Designing a nanobody against the ribosomal protein uS17

The target was small ribosomal subunit protein uS17 from Myxococcota, and the binder was a nanobody, a single antibody domain of 119 residues. Every structure and every binding outcome described here was computed; none was measured in a laboratory.

The site posed a mixed chemical problem. It lay mostly on neighboring β-strands, where basic side chains were plentiful, a few acidic ones sat among them, and small nonpolar patches lay between. A binder had to offer negative charge to the basic residues, keep its own positive charge away from them, and still find something to press against the nonpolar patches. Each trial below altered the incumbent, the best design so far, and was compared with it. Residues are numbered sequentially along each chain.

Target sequence: MSSERGIRRTIAGTVTSAAMDKTVVVAVVRRIRDRRFHKFVTRRVKYKAHDENNTCAVGDVVELIETRPLSKSKRWRVSRTIEKSREVAL
Starting nanobody sequence: QVQLQESGGGLVQAGGSLRLSCAASGSTFRIVDMGWYRQAPGKLRELVAAIYDGSRIVYADSVKGRFTISRDNAKNTVYLQMNSLKAEDTAVYYCNAIASIRYAYLEYWGQGTQVTVSS

Predicted structure:
């Protein structure tokens, strides 16, 4: 199955940097079950994501949708904000 | 959104005990994991103890036999009983929780509570 509408993935994470124009860094938690020991290994992965309107702030929880590569390191776009940061810049 | 509130830190003499508490509040997601990390000045934050999937407990080697983690699922609260405290246990202790939502896991941290063990 290769339909772009049917297989574009969404993930969610917390914005850790919004210093770049139209680009945010989002930390995503992944948990992988280790079958040998019946425990989870938590992995933290950072993604660059496109934020067309520069609307994200550090601490926001955002949904990312997979896109065609926008650059070498940017394959995700912010699709919506799930939770706003409580620390609002003045 | 989930907020974590730590309590129970403070100053204690070596050999003494403290009990840390951390309550999760806010919008409802299913809390999957809860635990405690600590960070001493000039050192990296390290895992102290965690409860995974509500039941599987892990301790750092340095605290085994001295610290006990427990959880009250009804209150979304995790506790850390710290006995036989040593100067090396001096650090800021952070509560950590991982919540499950639709297709993702979200990680939350408390602001930390200072534990100081005097000789």
């Amino acid at each position: 199955m290769s339909s772009e509408r049917g297989i574009r993935r969404t993930i969610a994470g917390t914005v850790t940097s919004a210093a770049m124009d139209k680009t945010v860094v989002v930390a995503v938690v992944r948990r992988i079950r280790d079958r040998r020991f019946h425990k989870f290994v938590t992995r933290r992965v950072k993604y660059k994501a496109h934020d067309e309107n520069n609307t994200c702030a550090v601490g926001d929880v955002v949904e990312l949708i997979e896109t065609r590569p926008l650059s070498k390191s940017k394959r995700w776009r912010v699709s919506r904000t799930i939770e706003k940061s409580r620390e609002v810049a003045l | 959104q989930v907020q974590l509130q730590e309590s129970g830190g403070g100053l204690v003499q070596a050999g003494g005990s403290l009990r840390l508490s951390c309550a999760a509040s806010g919008s409802t997601f299913r809390i999957v994991d809860m635990g405690w990390y600590r960070q001493a000045p000039g050192k990296l934050r390290e895992l102290v103890a965690a409860i995974y999937d509500g039941s599987r407990i892990v301790y750092a080697d340095s605290v085994k036999g001295r610290f006990t983690i427990s959880r009250d699922n009804a209150k979304n609260t995790v506790y850390l009983q710290m006995n036989s405290l040593k100067a090396e246990d001096t650090a800021v202790y952070y509560c950590n929780a991982i919540a499950s939502i639709r297709y993702a896991y979200l990680e939350y941290w408390g602001q930390g509570t200072q534990v100081t063990v005097s000789s």

In the starting model, binder residues Asp33 (CDR1) and Asp53 (CDR2) formed salt bridges with target Arg31, and binder Glu107 (CDR3) formed one with target Arg44. Also in CDR3, binder Tyr103 lay over target Thr10, Ile11, Ala12 and Glu63, while Leu106 packed against Ala12 and Val61.

Trial 1. The mutation was Arg102Lys, in CDR3. The old arginine sat close to target Arg80, placing two positive charges near each other. The lysine variant was a better predicted binder and became the incumbent. Lys102 made no lasting contact with the target in its model. Since lysine is also positive, the gain probably came from easing the crowding of like charges, not from removing the charge.

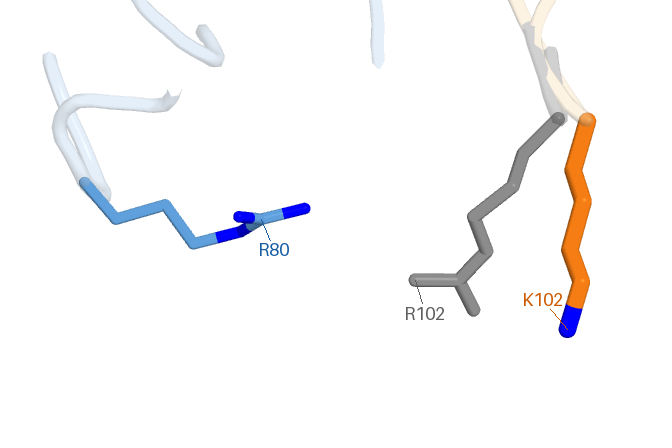
Close-up of Arg102Lys in trial 1, with the old side chain in gray, the new one in orange and target Arg80 in blue. Dashes in these pictures mark polar contacts in a single prediction; only those that persist from model to model count as bonds in the text.

Trial 2. Two CDR3 mutations were made together, Ala104Tyr/Leu106Ile. Ala104 had packed only on target Ala12, and Leu106 on Ala12 and Val61. Computed binding went up, and the pair was carried forward. Tyr104 now packed on target Thr10, Ile11, Ala12, Glu63 and Ile82 and hydrogen-bonded to Thr10 and Glu63, while Ile106 kept the contacts of the leucine. Neighboring Tyr103 lost its hold on Thr10, Ile11 and Glu63, so Tyr104 had largely taken over its role. The larger aromatic surface may explain the gain, though the two mutations were not separated.

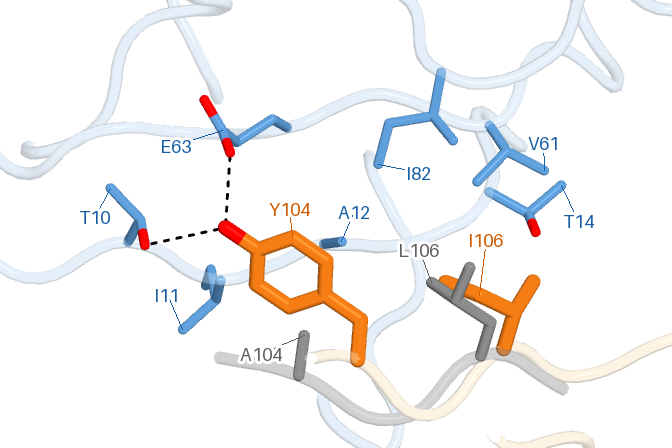
Close-up of Ala104Tyr/Leu106Ile in trial 2, with target Thr10, Ile11, Ala12, Thr14, Val61, Glu63 and Ile82.

Trial 3. The mutations were Tyr52Leu/Ser55Asn in CDR2 and Tyr104Gln in CDR3. Tyr52 and Ser55 had no steady partner on the target, whereas Tyr104 had the broad set of contacts just described. The variant was far inferior by the score, and the incumbent stayed. The model could not place it reliably, so its contacts are unknown. Loss of the aromatic ring at 104 is a plausible cause, but three changes were mixed here.

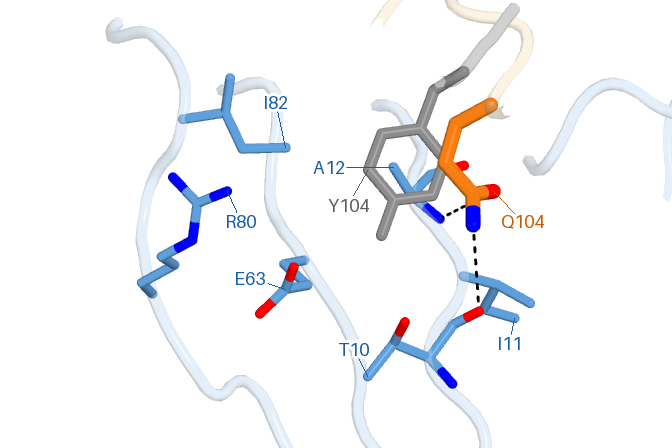
Close-up of Tyr104Gln in trial 3, with target Thr10, Ile11, Ala12, Glu63, Arg80 and Ile82.

Trial 4. Thr28Gly in CDR1 was combined with Lys102Leu/Tyr105Pro in CDR3. Thr28 touched nothing steadily, Lys102 again lay near the like charge of target Arg80, and Tyr105 packed on target Val29 and Arg31. This triple variant was predicted to bind better, and it replaced the incumbent. Leu102 packed on target Ile82, and Pro105 kept Val29 but gave up Arg31. Exchanging a positive charge near Arg80 for a nonpolar side chain beside Ile82 fits the gain, although no mutation was tested alone.

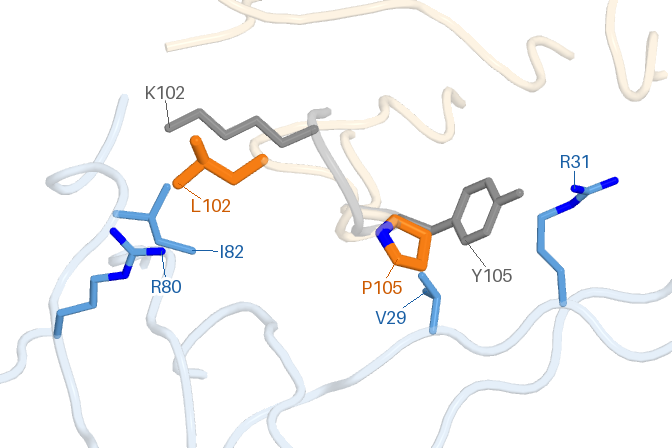
Close-up of Lys102Leu/Tyr105Pro in trial 4, with target Val29, Arg31, Arg80 and Ile82.

Trial 5. A single CDR3 mutation, Tyr103Gln, was tried. Since Tyr104 had arrived, Tyr103 had made no steady contact with the target. Computed binding was essentially unchanged, and the mutation was not carried forward. Gln103 was equally idle, and the hydrogen bond from the backbone of binder Gln1 to target Glu83 disappeared. A side chain without a partner had little to lose, which probably explains the result.

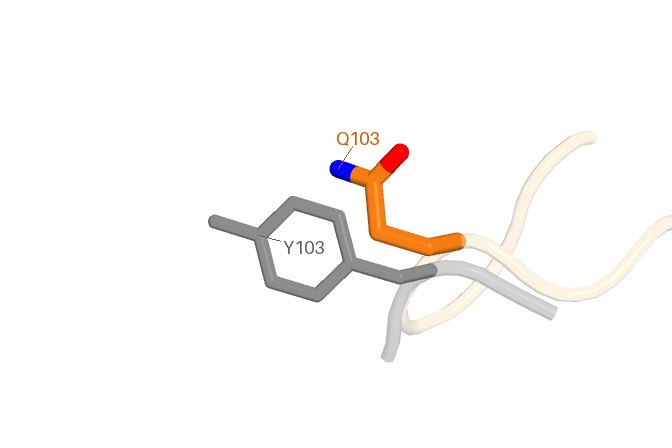
Close-up of Tyr103Gln in trial 5, where no target residue is close enough to be drawn.

Trial 6. Three CDR3 mutations were combined, Asn96Tyr/Ile98Asn/Tyr104Ala. Asn96 only grazed target Arg44, Ile98 packed on target Val29, and Tyr104 held its broad patch around Ala12 and Glu63. The variant was expected to be a much weaker binder, so the incumbent stood. No trustworthy placement emerged. Both Ile98Asn and Tyr104Ala removed nonpolar surface, a likely contributor, but the trial cannot divide the blame.

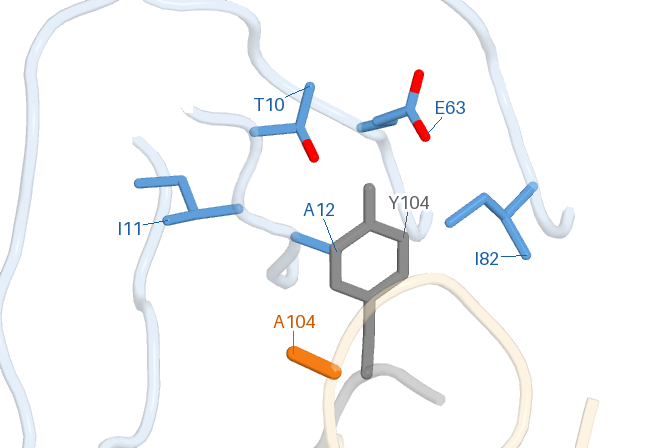
Close-up of Tyr104Ala in trial 6, laid onto the earlier design's pose, with target Thr10, Ile11, Ala12, Glu63 and Ile82.

Trial 7. The CDR3 mutations were Asn96Asp/Leu102Ile/Ile106Gln. Asn96 was marginal beside target Arg44, Leu102 packed on target Ile82, and Ile106 on target Ala12 and Val61. Computed binding went down sharply, and the mutations were dropped. The binding pose was too uncertain to read contacts from. A polar glutamine suits the nonpolar surface of Ala12 and Val61 poorly, which may be part of the reason.

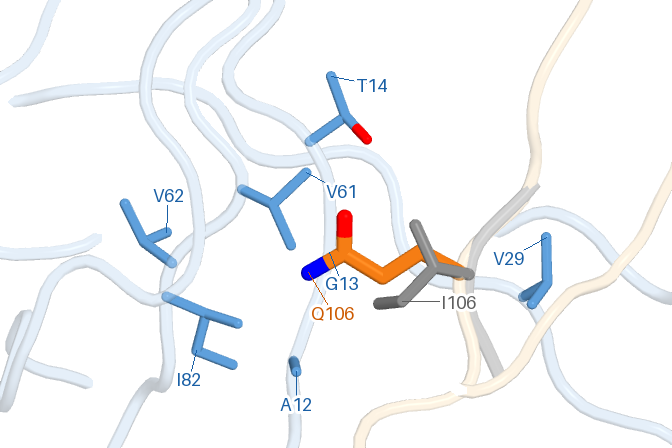
Close-up of Ile106Gln in trial 7, laid onto the earlier design's pose, with target Ala12, Gly13, Thr14, Val29, Val61, Val62 and Ile82.

Trial 8. Ile101Arg/Ile106Met were paired in CDR3. Ile101 made only slight contact with target Ile82 and Glu83, while Ile106 packed on Ala12 and Val61. By the score this variant was far inferior to the incumbent, which was retained. Yet Arg101 formed a salt bridge with target Glu83, Met106 kept both of the old contacts, and binder Ile98 gained packing on Arg31. Binder Tyr108 did lose its hydrogen bond to Glu83, but that seems too small a change to account for so large a drop; the contacts do not explain it.

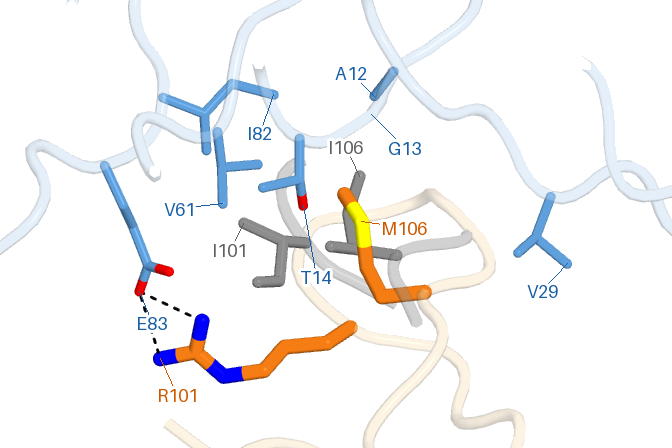
Close-up of Ile101Arg/Ile106Met in trial 8, with target Ala12, Gly13, Thr14, Val29, Val61, Ile82 and Glu83.

Trial 9. Tyr52Ser in CDR2 joined Ile106Asn/Tyr108Phe in CDR3. Tyr52 had no steady contact, Ile106 packed on target Ala12 and Val61, and Tyr108 hydrogen-bonded to target Glu83. The result was a much poorer predicted binder, and the incumbent was kept. Its position on the target could not be modeled with confidence. Asparagine is polar where the site is nonpolar, and phenylalanine lacks the hydroxyl of tyrosine; either loss might have contributed.

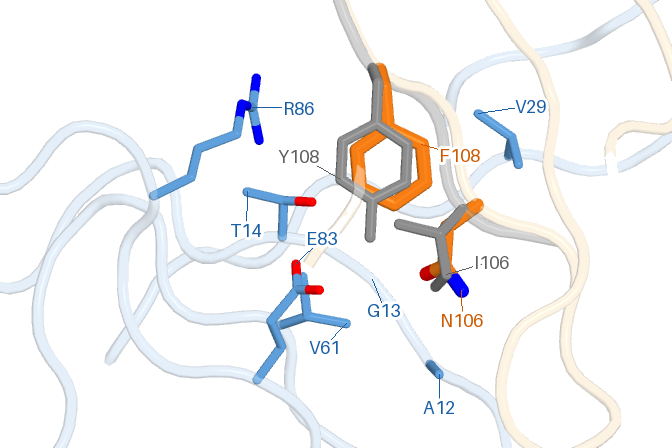
Close-up of Ile106Asn/Tyr108Phe in trial 9, laid onto the earlier design's pose, with target Ala12, Gly13, Thr14, Val29, Val61, Glu83 and Arg86.

Trial 10. The combination was Asn96Gln/Tyr104Gln/Ile106Glu, all in CDR3. The old residues were Asn96, barely in reach of target Arg44; Tyr104, with its wide contacts; and Ile106, against Ala12 and Val61. Predicted binding fell a long way, and nothing was carried forward. The model gave no dependable view of the new contacts. Placing a charged glutamate against nonpolar residues was probably costly, but loss of the Tyr104 ring is an equally reasonable suspect.

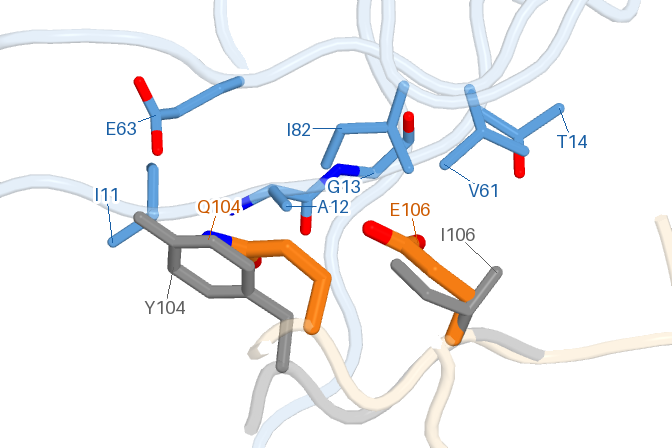
Close-up of Tyr104Gln/Ile106Glu in trial 10, laid onto the earlier design's pose, with target Ile11, Ala12, Gly13, Thr14, Val61, Glu63 and Ile82.

Trial 11. Leu102Glu/Ile106Glu/Tyr108Lys changed three CDR3 positions. Leu102 had packed on target Ile82, Ile106 on Ala12 and Val61, and Tyr108 had hydrogen-bonded to Glu83. The variant was predicted to bind far worse, leaving the incumbent in place. Again the pose was unreliable. Two nonpolar side chains facing nonpolar partners had become acids, a likely source of trouble, though the share of each mutation is unknown.

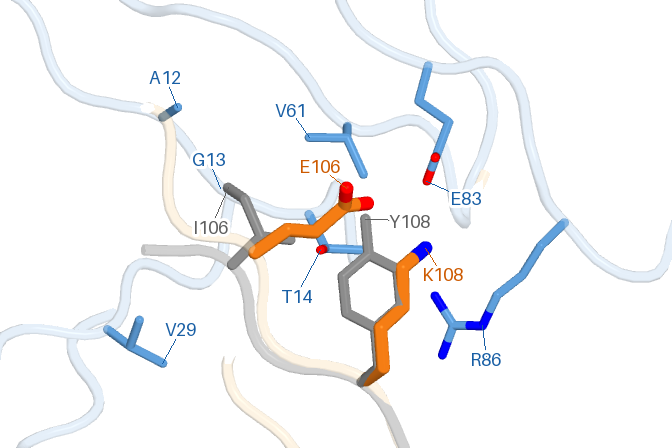
Close-up of Ile106Glu/Tyr108Lys in trial 11, laid onto the earlier design's pose, with target Ala12, Gly13, Thr14, Val29, Val61, Glu83 and Arg86.

Trial 12. Tyr52Trp in CDR2 was paired with Tyr104Gln in CDR3. Tyr52 still had no settled contact, and Tyr104 still covered target residues from Thr10 to Ala12, with Glu63 and Ile82. Computed binding dropped heavily, and the incumbent remained. No reliable pose was obtained. Glutamine cannot supply an aromatic surface at 104, which probably mattered, but Trp52 was not tested separately.

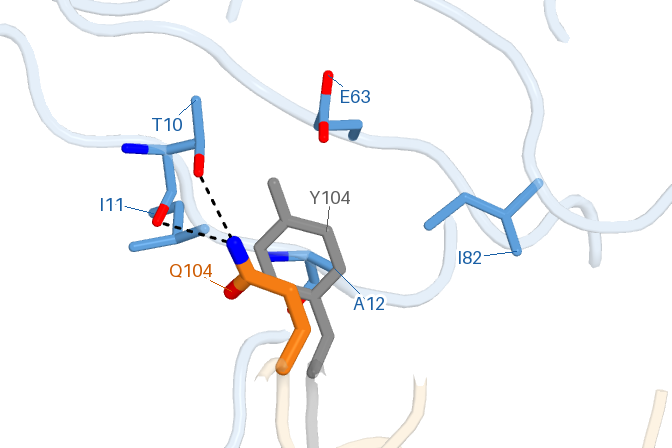
Close-up of Tyr104Gln in trial 12, with target Thr10, Ile11, Ala12, Glu63 and Ile82.

Trial 13. Arg56Gly, in CDR2, was made alone. Arg56 had packed on target Lys39, another basic residue. The score hardly moved, and the incumbent was not replaced. Gly56 touched nothing; binder Val32 and Asp33 now packed on target Arg31 and Tyr52 on Phe40, while the salt bridge from Asp53 to Arg31 was lost. Contact between two positive residues was probably worth little, so its removal cost little.

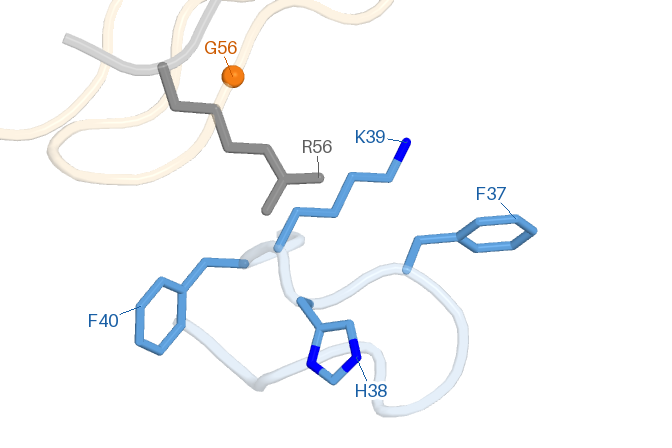
Close-up of Arg56Gly in trial 13, with target Phe37, His38, Lys39 and Phe40.

Trial 14. Val32Leu in CDR1 was added to Arg56Gly. In the incumbent, Val32 only brushed target Arg31, and Arg56 packed on Lys39. This variant was expected to be a far weaker binder and was set aside. Leu32 had the same faint contact with Arg31, Gly56 had none, and the whole binder shifted on the target. Arg56Gly alone had been neutral, so suspicion falls on the bulkier leucine, at least in this combination.

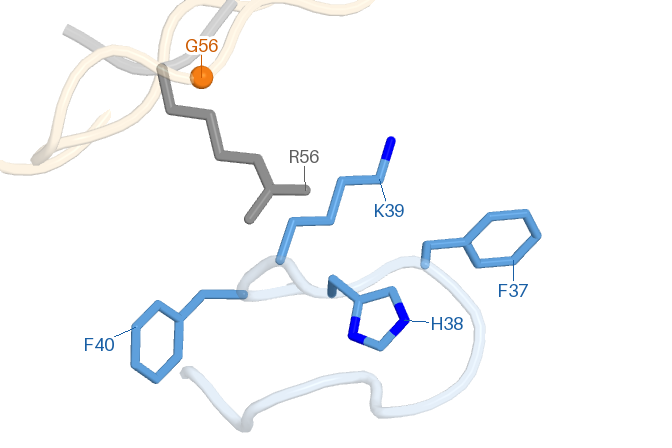
Close-up of Arg56Gly in trial 14, with target Phe37, His38, Lys39 and Phe40.

Trial 15. Tyr52Gln/Arg56Gly in CDR2 were combined with Tyr103Gln in CDR3. Tyr52 and Tyr103 had no steady contacts, and Arg56 packed on target Lys39. The variant was superior by the score and became the incumbent. The side chain of Gln52 hydrogen-bonded to the backbone of target Phe40 and packed on that residue. Val32 and Asp33 packed on Arg31, and the backbone of Asp53 hydrogen-bonded to Arg31 in place of its salt bridge. Because Arg56Gly and Tyr103Gln had each been neutral alone, polar Gln52 is the likeliest source of the gain, though a joint effect remains possible.

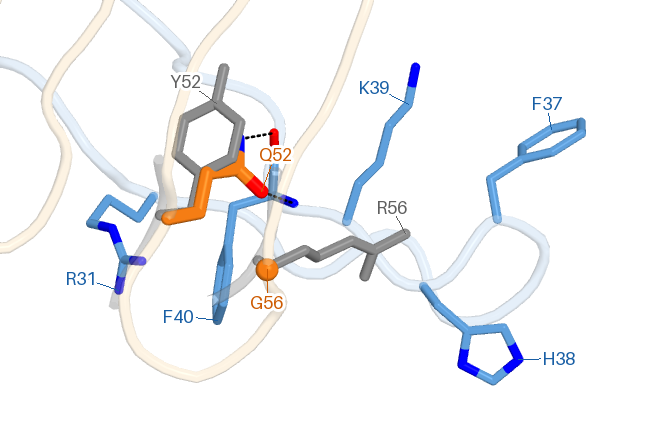
Close-up of Tyr52Gln/Arg56Gly in trial 15, with target Arg31, Phe37, His38, Lys39 and Phe40.

Trial 16. Val32Gly was a single CDR1 mutation. Val32 now packed on target Arg31. Without it, the design was a poorer predicted binder, and the valine was kept. Gly32 made no contact, and nearby contacts went too: Asp33 packing on Arg31, the Ser55 hydrogen bond to the backbone of His38, and Val58 packing on Lys39. Glycine has no side chain to fill the space, which plausibly loosened this edge.

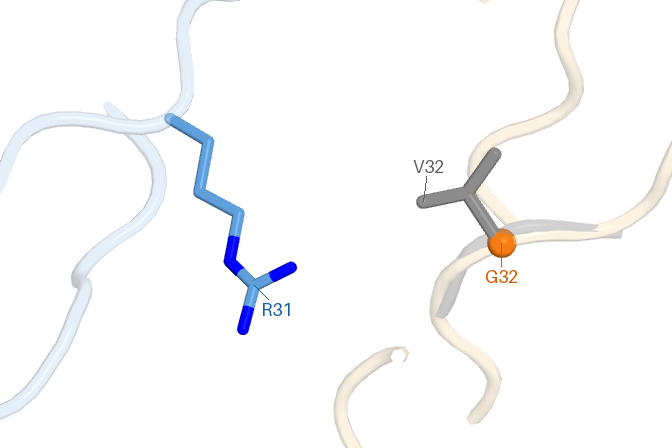
Close-up of Val32Gly in trial 16, with target Arg31.

Trial 17. Ser55Ile was tested alone in CDR2. The serine side chain hydrogen-bonded to the backbone of target His38, and the residue packed on Phe40. Computed binding stayed about level, so the incumbent held. Ile55 packed on His38, Lys39 and Phe40 but could not form the hydrogen bond. Added nonpolar contact seems to have offset the lost polar one.

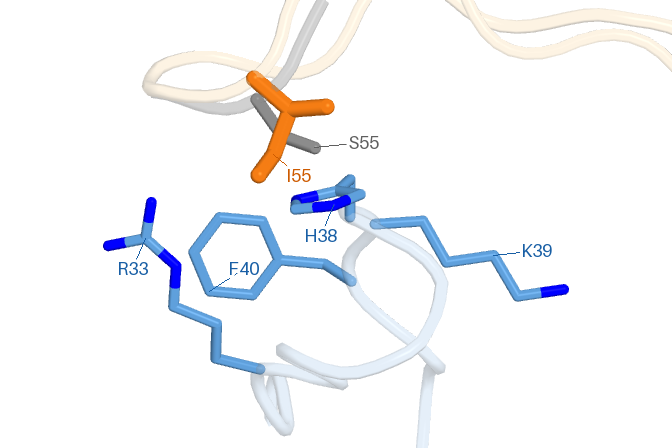
Close-up of Ser55Ile in trial 17, with target Arg33, His38, Lys39 and Phe40.

Trial 18. Gln52Tyr/Asp53Glu in CDR2 were joined by Leu102Gly in CDR3. Gln52 held Phe40 by hydrogen bond and packing, the backbone of Asp53 hydrogen-bonded to Arg31, and Leu102 packed on Ile82. The variant was predicted to bind worse and was not adopted. Tyr52 reproduced the Phe40 contacts, but Glu53 barely met Arg31 and Gly102 met nothing. Ser55 lost its contacts with His38 and Phe40, and Ile98 its packing on Thr42, while Tyr108 gained packing on Glu83. Loss of the nonpolar Leu102 side chain may have contributed, but the effects were not separated.

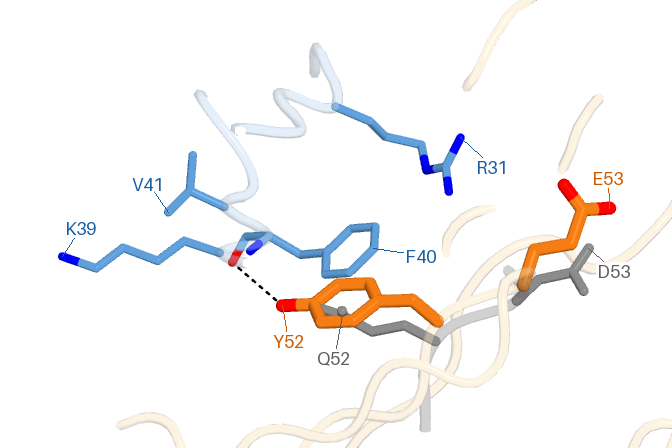
Close-up of Gln52Tyr/Asp53Glu in trial 18, with target Arg31, Lys39, Phe40 and Val41.

The overall best was the trial 15 design, predicted to bind far better than the starting nanobody.

Final nanobody sequence: QVQLQESGGGLVQAGGSLRLSCAASGSGFRIVDMGWYRQAPGKLRELVAAIQDGSGIVYADSVKGRFTISRDNAKNTVYLQMNSLKAEDTAVYYCNAIASILQYPIEYWGQGTQVTVSS

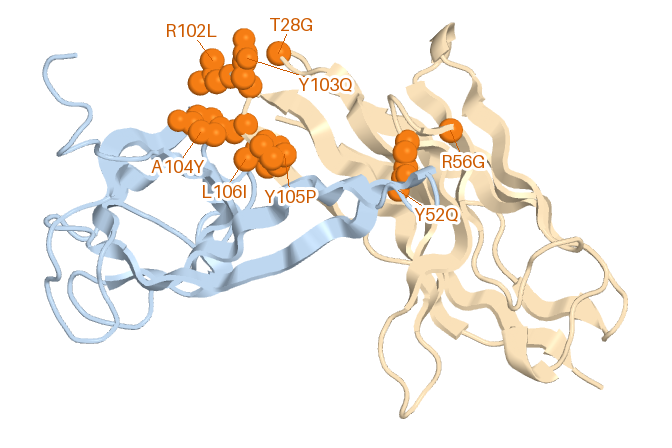
The whole final complex, with the target in pale blue, the binder in pale orange and the side chains that differ from the start as orange spheres.

What this target wants from a binder, as far as the predictions go, is a CDR3 with a nonpolar and aromatic core. Position 104 favored tyrosine, which can both cover the patch around Ile11 and Ala12 and hydrogen-bond to Thr10 and Glu63; every variant with glutamine or alanine there fared far worse, always alongside other mutations. Position 106 favored isoleucine against Ala12 and Val61. Polar or charged replacements accompanied large losses, and so did methionine, despite unchanged contacts. Near Arg80 and Ile82, position 102 favored leucine over a positive charge, though only the step from arginine to lysine was isolated.

At the basic edge, the predictions favored keeping Asp33 and Asp53 near Arg31 and Glu107 on Arg44, though Asp33 and Glu107 were never varied. Position 32 favored valine: glycine was worse alone, and leucine much worse beside Arg56Gly. Position 52 probably benefited from a polar side chain able to reach the Phe40 backbone. Position 55 tolerated serine or isoleucine, and positions 56 and 103 seemed free to change. The things to avoid were positive charge crowding Arg80, polar or charged groups facing Ala12 and Val61, and loss of the aromatic ring at 104.